The target was a 2Fe-2S iron-sulfur cluster-binding protein from Steroidobacter.

Target sequence: MTNEEQSGVAVLVVDDAGERRVRLALGDTVLTTLQDANVAVGSVCGGNMSCGTCHVYIELPGVDCERVRSPEETALLEDSRHFRRDRSRLACQVEVTAALAAARIVVAPDE

Starting minibinder sequence: SLINRIRIALEEEFKGEPVGRKVTEKVMARVYSSDTSGMSREELLHFIAGIIHDHFMEEIGKAKSEEERLKGYRLRKKQILIVKHILLQ

Computed backbone of the complex, before any changes:
Amino acid sequence: MTNEEQSGVAVLVVDDAGERRVRLALGDTVLTTLQDANVAVGSVCGGNMSCGTCHVYIELPGVDCERVRSPEETALLEDSRHFRRDRSRLACQVEVTAALAAARIVVAPDE
Amino acid sequence: SLINRIRIALEEEFKGEPVGRKVTEKVMARVYSSDTSGMSREELLHFIAGIIHDHFMEEIGKAKSEEERLKGYRLRKKQILIVKHILLQ
């Protein structure tokens, strides 16, 4: 048995196609792992925190995303019509950890 | 052409902003000096977004305050989204 099969976390993901559990690799960004799972999410800048197109909502009990965003990430998100202060994140700025097993990740509407 | 529409849109949206004029000049110079004829609209978008990103890394490095730095991040995003909307509509 290899550690690679045990290094992922199953996370509930919601997009236009519906809701399903997706295995996300620990230690990678949410953006990279969603792309590997063929979830439609924007990445115009390639994950360089430049464009805001990788906008997702991370709904994790006990976590207020306003407290974890950097000022730069907030600046990119807060003028979006789809901004939700308590859950909006740029998927390229979120590391996949075991705690995400309790999360629901919702792809935000296209920018 | 799409390239000319991009130039015009960037010039109009950021007229009166020194950063906006500089980035438009840099985008046009790089596009005209590169062979973009074989690029899909998505490839061209990523190419131009990279140019805008690199320019603002320089300008953000020159910022003298947090307010000026965050304005740079907002302007960069706005410019990339203008290009996206032209190319992907």

All structures and effects on binding described here were computational predictions, not measurements.

## Candidate 1: positions 70 and 74

Two mutations were made in the binder's fourth helix: leucine 70 to tyrosine and arginine 74 to glutamine. Leu70 had rested against target Pro71 and Glu72, while Arg74 had touched target Ala75 and formed a salt bridge with Glu78. Predicted affinity was far lower, so the starting design remained the template, the best design so far. Tyr70 and Gln74 formed hydrogen bonds to target Glu78 and the Ala75 backbone, respectively, but the Glu78 salt bridge was gone, as was that between binder Arg69 and target Glu72. Neutral groups were probably poor replacements for charge pairing along this acidic helix.

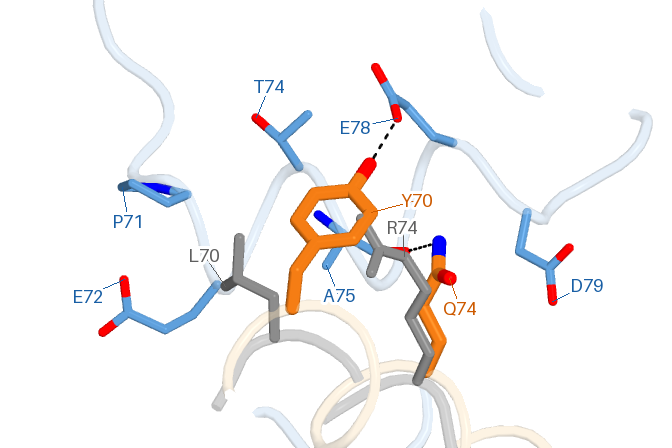
Leucine 70 to tyrosine and arginine 74 to glutamine, with old side chains in gray, new ones in orange, and target residues including Pro71, Glu72, Ala75 and Glu78 in blue. Throughout, dashed lines are the polar contacts of just the one model drawn; the description keeps to bonds found in a majority of the models.

## Candidate 2: position 46

In the binder's third helix, histidine 46 was changed to asparagine. The histidine had lain against Val44, in a target loop, and hydrogen-bonded to its backbone. The modelled interaction became weaker. Asn46 only grazed the valine, suggesting that the smaller amide lacked the reach and surface of the imidazole ring.

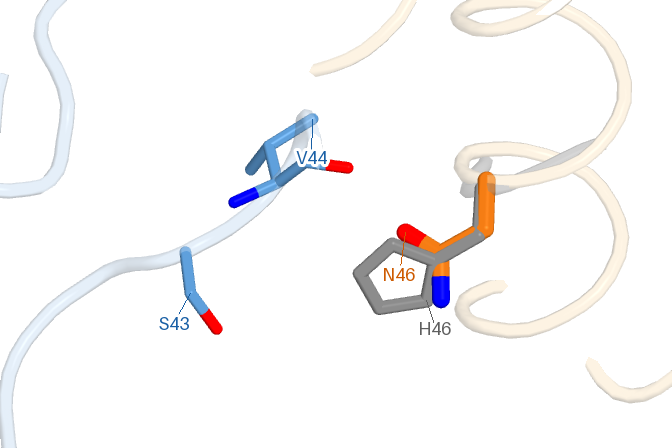
Histidine 46 to asparagine, beside target Ser43 and Val44.

## Candidate 3: position 77

Mutating lysine 77 to arginine altered a fourth-helix residue that had contacted target Cys51 and Leu76, hydrogen-bonded to the Leu76 backbone and paired with Asp79. This candidate ranked better and became the template. Arg77 kept the Leu76 interactions, lay against Asp79, and gained a salt bridge to target Glu111 and a main-chain hydrogen bond with Ser50. Binder Arg74 now paired with Asp79, while binder Leu70 and Tyr73 reached target Ala75 and Leu76, respectively. The broad guanidinium group may have suited this acidic region and helped seat the helix.

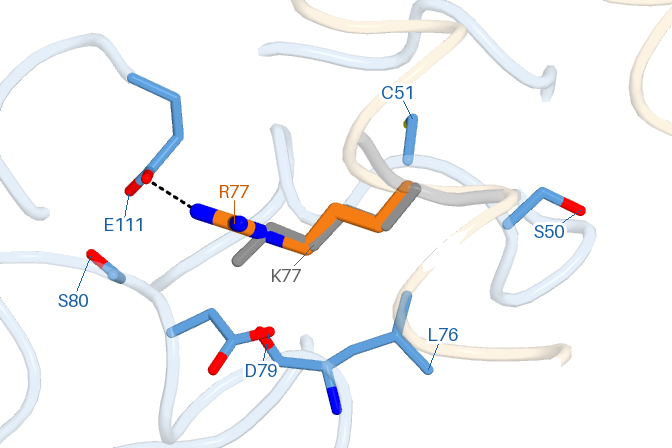
Lysine 77 to arginine, among target Ser50, Cys51, Leu76, Asp79 and Glu111.

## Candidate 4: positions 46 and 85

Histidine 46 to glutamate was combined with histidine 85 to serine. Each histidine had touched a target residue and hydrogen-bonded to its backbone, His46 at Val44 and His85 at Glu111. The pair was predicted to be very harmful. Glu46 scarcely reached the valine, Ser85 made no lasting contact, and binder Arg76 lost its hydrogen bond to target Ser50. Loosening both histidine sites plausibly caused the decline, although their shares could not be separated.

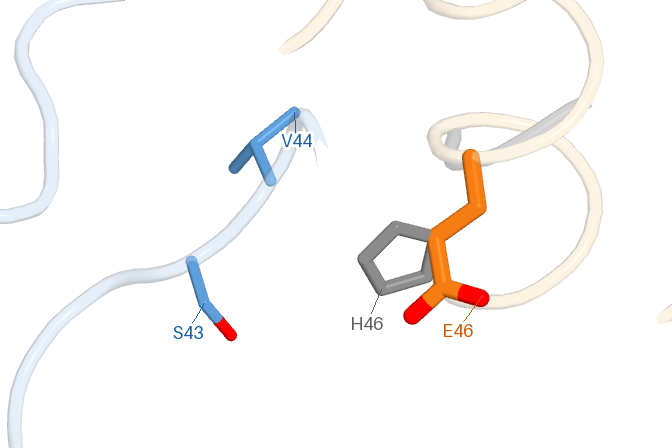
Histidine 46 to glutamate, near target Ser43 and Val44.

## Candidate 5: positions 74 and 80

This candidate carried arginine 74 to threonine and isoleucine 80 to glutamate. Arg74 had touched target Ala75 and bridged Glu78 and Asp79, and Ile80 had covered target Ser50 and Cys51. The result was far inferior by the score. No reliable binding arrangement emerged, so new contacts could not be assigned. Removing a positive charge and adding a negative one probably suited the acidic surface poorly.

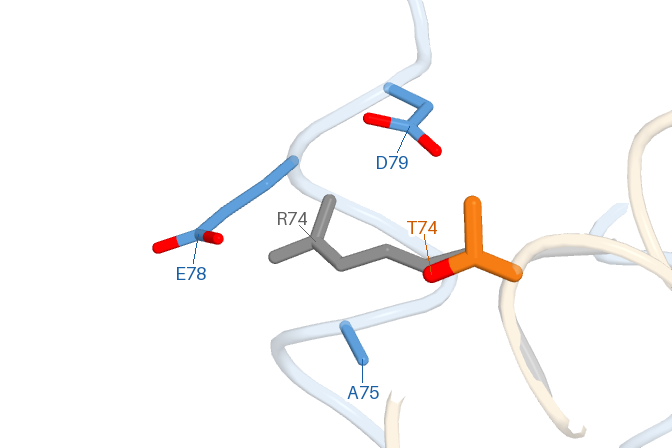
Arginine 74 to threonine, superimposed on the template's pose beside target Ala75, Glu78 and Asp79.

## Candidate 6: positions 70 and 81

Leucine 70 to alanine accompanied leucine 81 to aspartate. The former leucine had contacted target Pro71, Glu72 and Ala75, and the latter target Glu111. Predicted affinity fell sharply, and the binder could not be placed with confidence. Alanine may have left too little packing surface, and aspartate may have repelled Glu111.

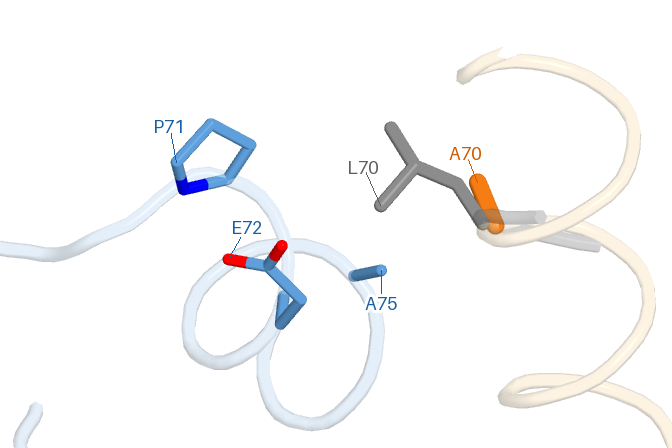
Leucine 70 to alanine, overlaid on the template's pose with target Pro71, Glu72 and Ala75.

## Candidate 7: positions 16 and 76

Glycine 16 to glutamate was tested with arginine 76 to methionine. Gly16, in a binder loop, had made no persistent target contact. Arg76, in the fourth helix, had leaned on target Ser50 and hydrogen-bonded to it and to the Met49 backbone. The modelled interaction grew stronger, and both mutations entered the template.

Met76 lay against Ser50, while Glu16 still had no stable partner on the target. Binder His53 exchanged its hydrogen bond to Ser50 for packing, and binder Arg74 lost its bridge to target Asp79. A flexible nonpolar chain may have fitted better than a charge with no acidic partner, making Met76 the likelier contributor, though Glu16 was never tested alone.

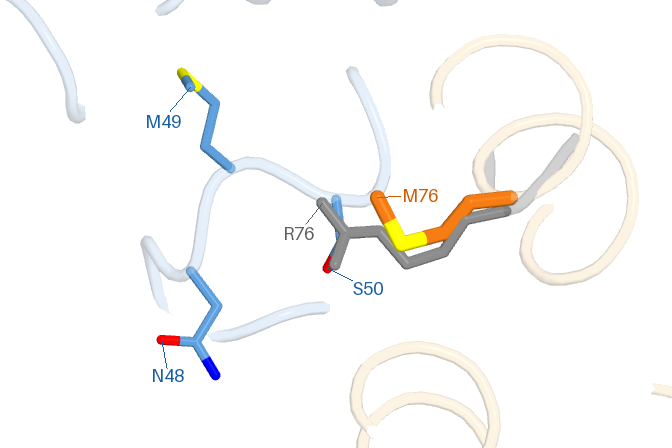
Arginine 76 to methionine, next to target Asn48, Met49 and Ser50.

## Candidate 8: positions 45 and 73

The mutations were leucine 45 to lysine and tyrosine 73 to histidine. Leu45, in the third helix, had touched target Val44, and Tyr73, in the fourth, had spanned target Glu72 and Leu76. The candidate ranked worse. Lys45 still met Val44, but His73 retained only Glu72. Losing the Leu76 contact, or placing a charge beside valine, may have outweighed gains elsewhere, which included binder Ala49 and Ile80 settling against Val44.

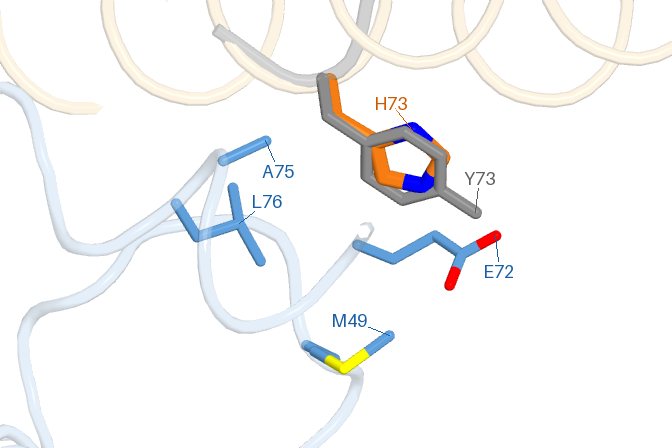
Tyrosine 73 to histidine, with target Met49, Glu72, Ala75 and Leu76.

## Candidate 9: position 76

Binder methionine 76, which had rested on target Ser50, was mutated to glutamine. Predicted affinity was lower. Gln76 touched the same serine, so the contacts did not explain the difference. Because the side chains are similar in length, the cost of shielding a polar amide from water was a possible cause.

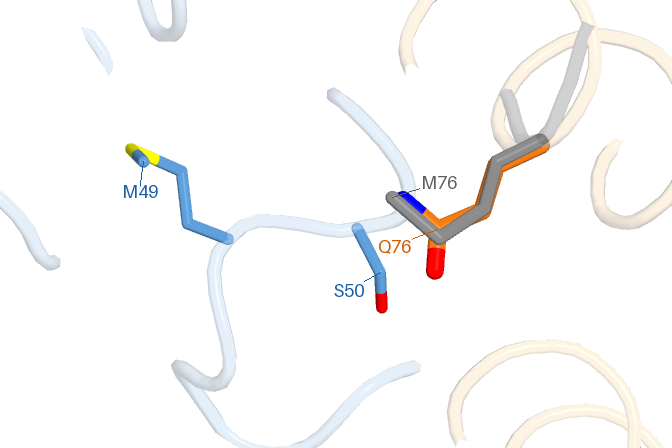
Methionine 76 to glutamine, beside target Met49 and Ser50.

## Candidate 10: positions 49 and 73

Alanine 49 to histidine was paired with tyrosine 73 to phenylalanine. Ala49, in the binder's third helix, had only brushed target Val44, while Tyr73 had contacted target Glu72 and Leu76. The combination was inferior by the score. Yet Phe73 kept those partners, and His49 met target Val44 and Cys45, hydrogen-bonding to the Val44 backbone and Ser50. The contacts offered no explanation; burying the histidine or removing the tyrosine hydroxyl might have carried a cost.

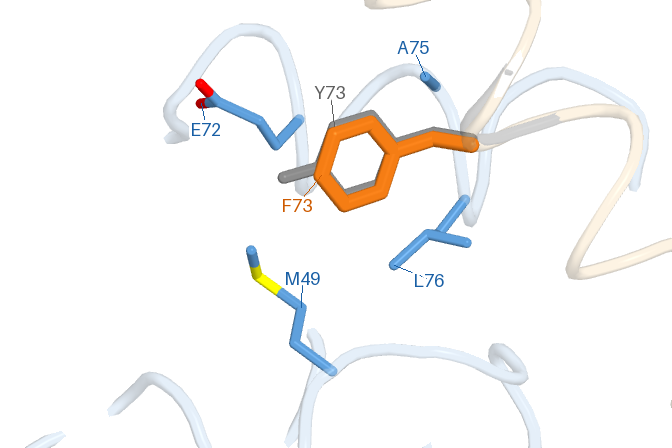
Tyrosine 73 to phenylalanine, near target Met49, Glu72, Ala75 and Leu76.

## Candidate 11: positions 70 and 73

Leucine 70 to phenylalanine and tyrosine 73 to leucine together moved an aromatic ring by one helical turn. Leu70 had met target Pro71, Glu72 and Ala75, and Tyr73 target Glu72 and Leu76. The exchange weakened the modelled interaction. All those contacts persisted, and Leu73 added Ala75, leaving the cause unclear. Side-chain shape may have mattered more than which residues were touched.

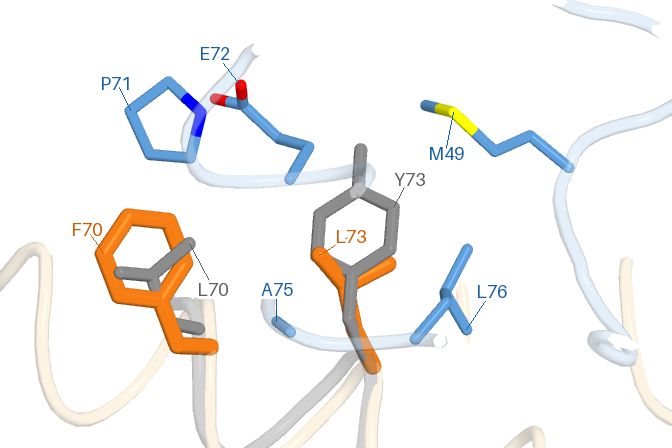
Leucine 70 to phenylalanine and tyrosine 73 to leucine, with target Pro71, Glu72, Ala75 and Leu76.

## Candidate 12: position 76

Methionine 76 to asparagine shortened the binder side chain lying against target Ser50. The mutation was predicted to be harmful. Asn76 hydrogen-bonded to the serine's backbone, binder His53 regained its hydrogen bond to that residue, and binder Phe56 came into contact with it, while binder Ile80 left it and touched target Val44. As with arginine and glutamine, a polar group seemed less suitable here than methionine, even when it found a bonding partner.

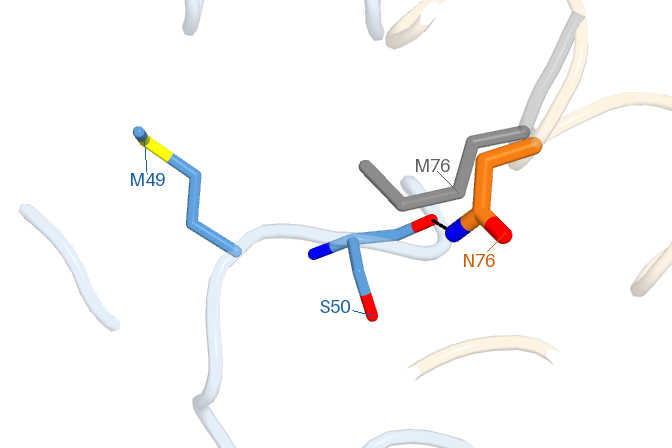
Methionine 76 to asparagine, alongside target Met49 and Ser50.

## Candidate 13: position 53

Histidine 53, which had contacted target Ser50 from the binder's third helix, was changed to threonine. The ranking was essentially unchanged, and the template was retained. Thr53 both touched and hydrogen-bonded to the serine, so a small hydroxyl-bearing residue apparently served as well as the ring.

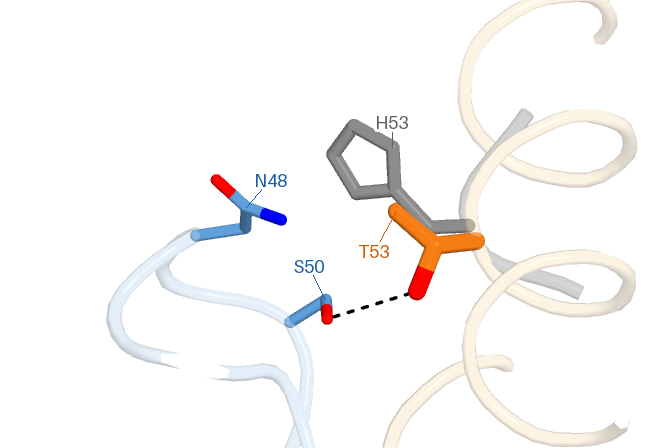
Histidine 53 to threonine, near target Asn48 and Ser50.

## Candidate 14: position 69

Arginine 69 to glutamine neutralized a fourth-helix residue that had lain against target Glu72 in a salt bridge. The mutation was predicted to be harmless, but was not carried forward. Gln69 hardly reached the glutamate. The bridge therefore seemed to contribute little, as is common for ion pairs exposed to water.

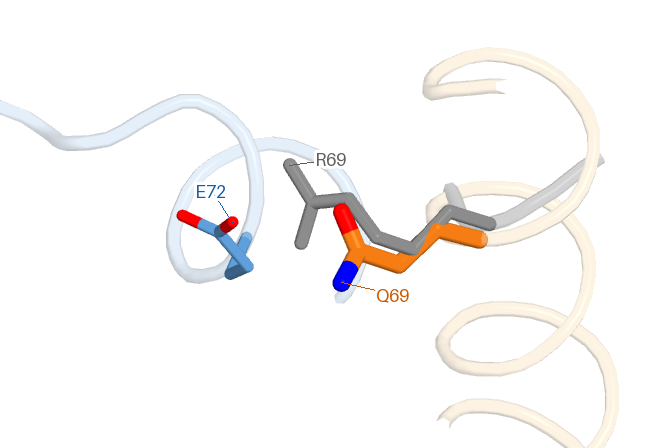
Arginine 69 to glutamine, beside target Glu72.

## Candidate 15: positions 45 and 66

Leucine 45 to valine was introduced with glutamate 66 to tryptophan. Leu45 had contacted target Val44, and Glu66, in the fourth helix, had skimmed target Pro71. Predicted affinity stayed about level, and neither mutation was kept. Val45 preserved the valine contact, Trp66 lay across target Pro71 and Glu72, and binder His53 switched from packing to hydrogen bonding at target Ser50. The added aromatic surface brought no evident benefit in this combination.

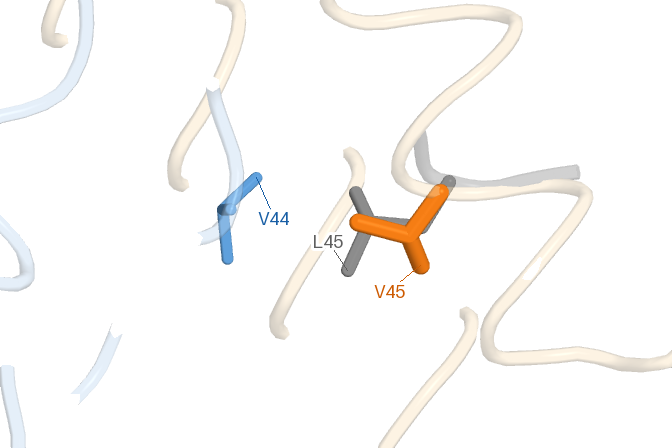
Leucine 45 to valine, next to target Val44.

## Candidate 16: position 45

Leucine 45 to threonine changed the same binder neighbour of target Val44, this time alone. The modelled interaction was of similar strength, leaving the template in place. Thr45 maintained the contact, perhaps through its methyl group, suggesting that a modest packing surface sufficed.

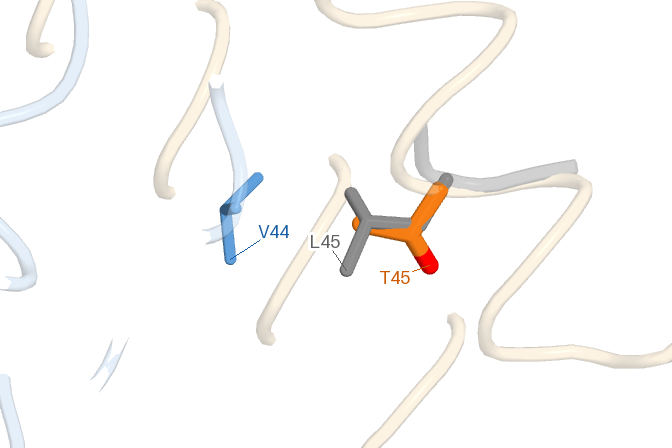
Leucine 45 to threonine, with target Val44.

## Candidate 17: positions 49 and 73

Alanine 49 to valine was combined with tyrosine 73 to aspartate. Ala49 had made marginal contact with target Val44, and Tyr73 had rested on target Glu72 and Leu76. This candidate ranked far worse and yielded no dependable pose. Replacing the ring with a short acid near Glu72 could have cost packing and introduced repulsion, although crowding by Val49 could not be excluded.

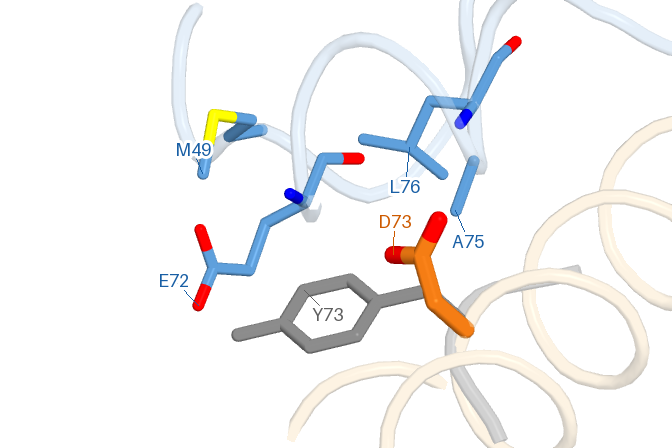
Tyrosine 73 to aspartate, placed on the template's pose with target Met49, Glu72, Ala75 and Leu76.

## The final design and the target's preferences

Candidate 7 was the best design overall, carrying glycine 16 to glutamate, arginine 76 to methionine and lysine 77 to arginine. It ranked far better than the starting design, and its interface was predicted with confidence.

Final sequence: SLINRIRIALEEEFKEEPVGRKVTEKVMARVYSSDTSGMSREELLHFIAGIIHDHFMEEIGKAKSEEERLKGYRLMRKQILIVKHILLQ

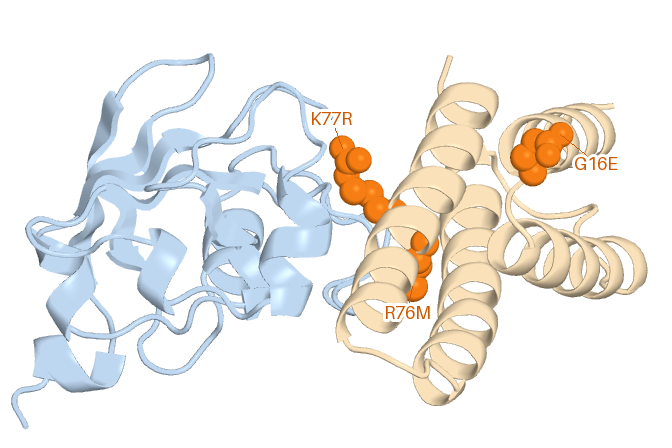
The final complex, with the target in pale blue, the binder in pale orange and side chains that differ from the start as orange spheres.

The predictions favored a binder whose fourth helix offered positive charges to the target's acids: Arg74 to Glu78, Arg77 to Glu111 and Lys84 to Asp110. Arginine's advantage over lysine at position 77 was shown in isolation, whereas Lys84 was never varied. Against target Ser50 and Cys51, the preferred surface was nonpolar, comprising binder Met76 and Ile80. In the third helix, His46 supplied packing and a backbone hydrogen bond at target Val44 that asparagine did not reproduce.

The predictions also favored keeping binder Leu70 and Tyr73 against the target helix, and Leu81 and His85 against target Glu111, although the evidence for these, as for Arg74 and Ile80, came only from paired mutations. Binder positions 45 and 53 tolerated threonine, and position 69 glutamine. The changes they argued against were polar side chains at position 76, replacement of His46, and new acidic residues facing the target, which at positions 46, 73, 80 and 81 each accompanied a large fall in predicted affinity.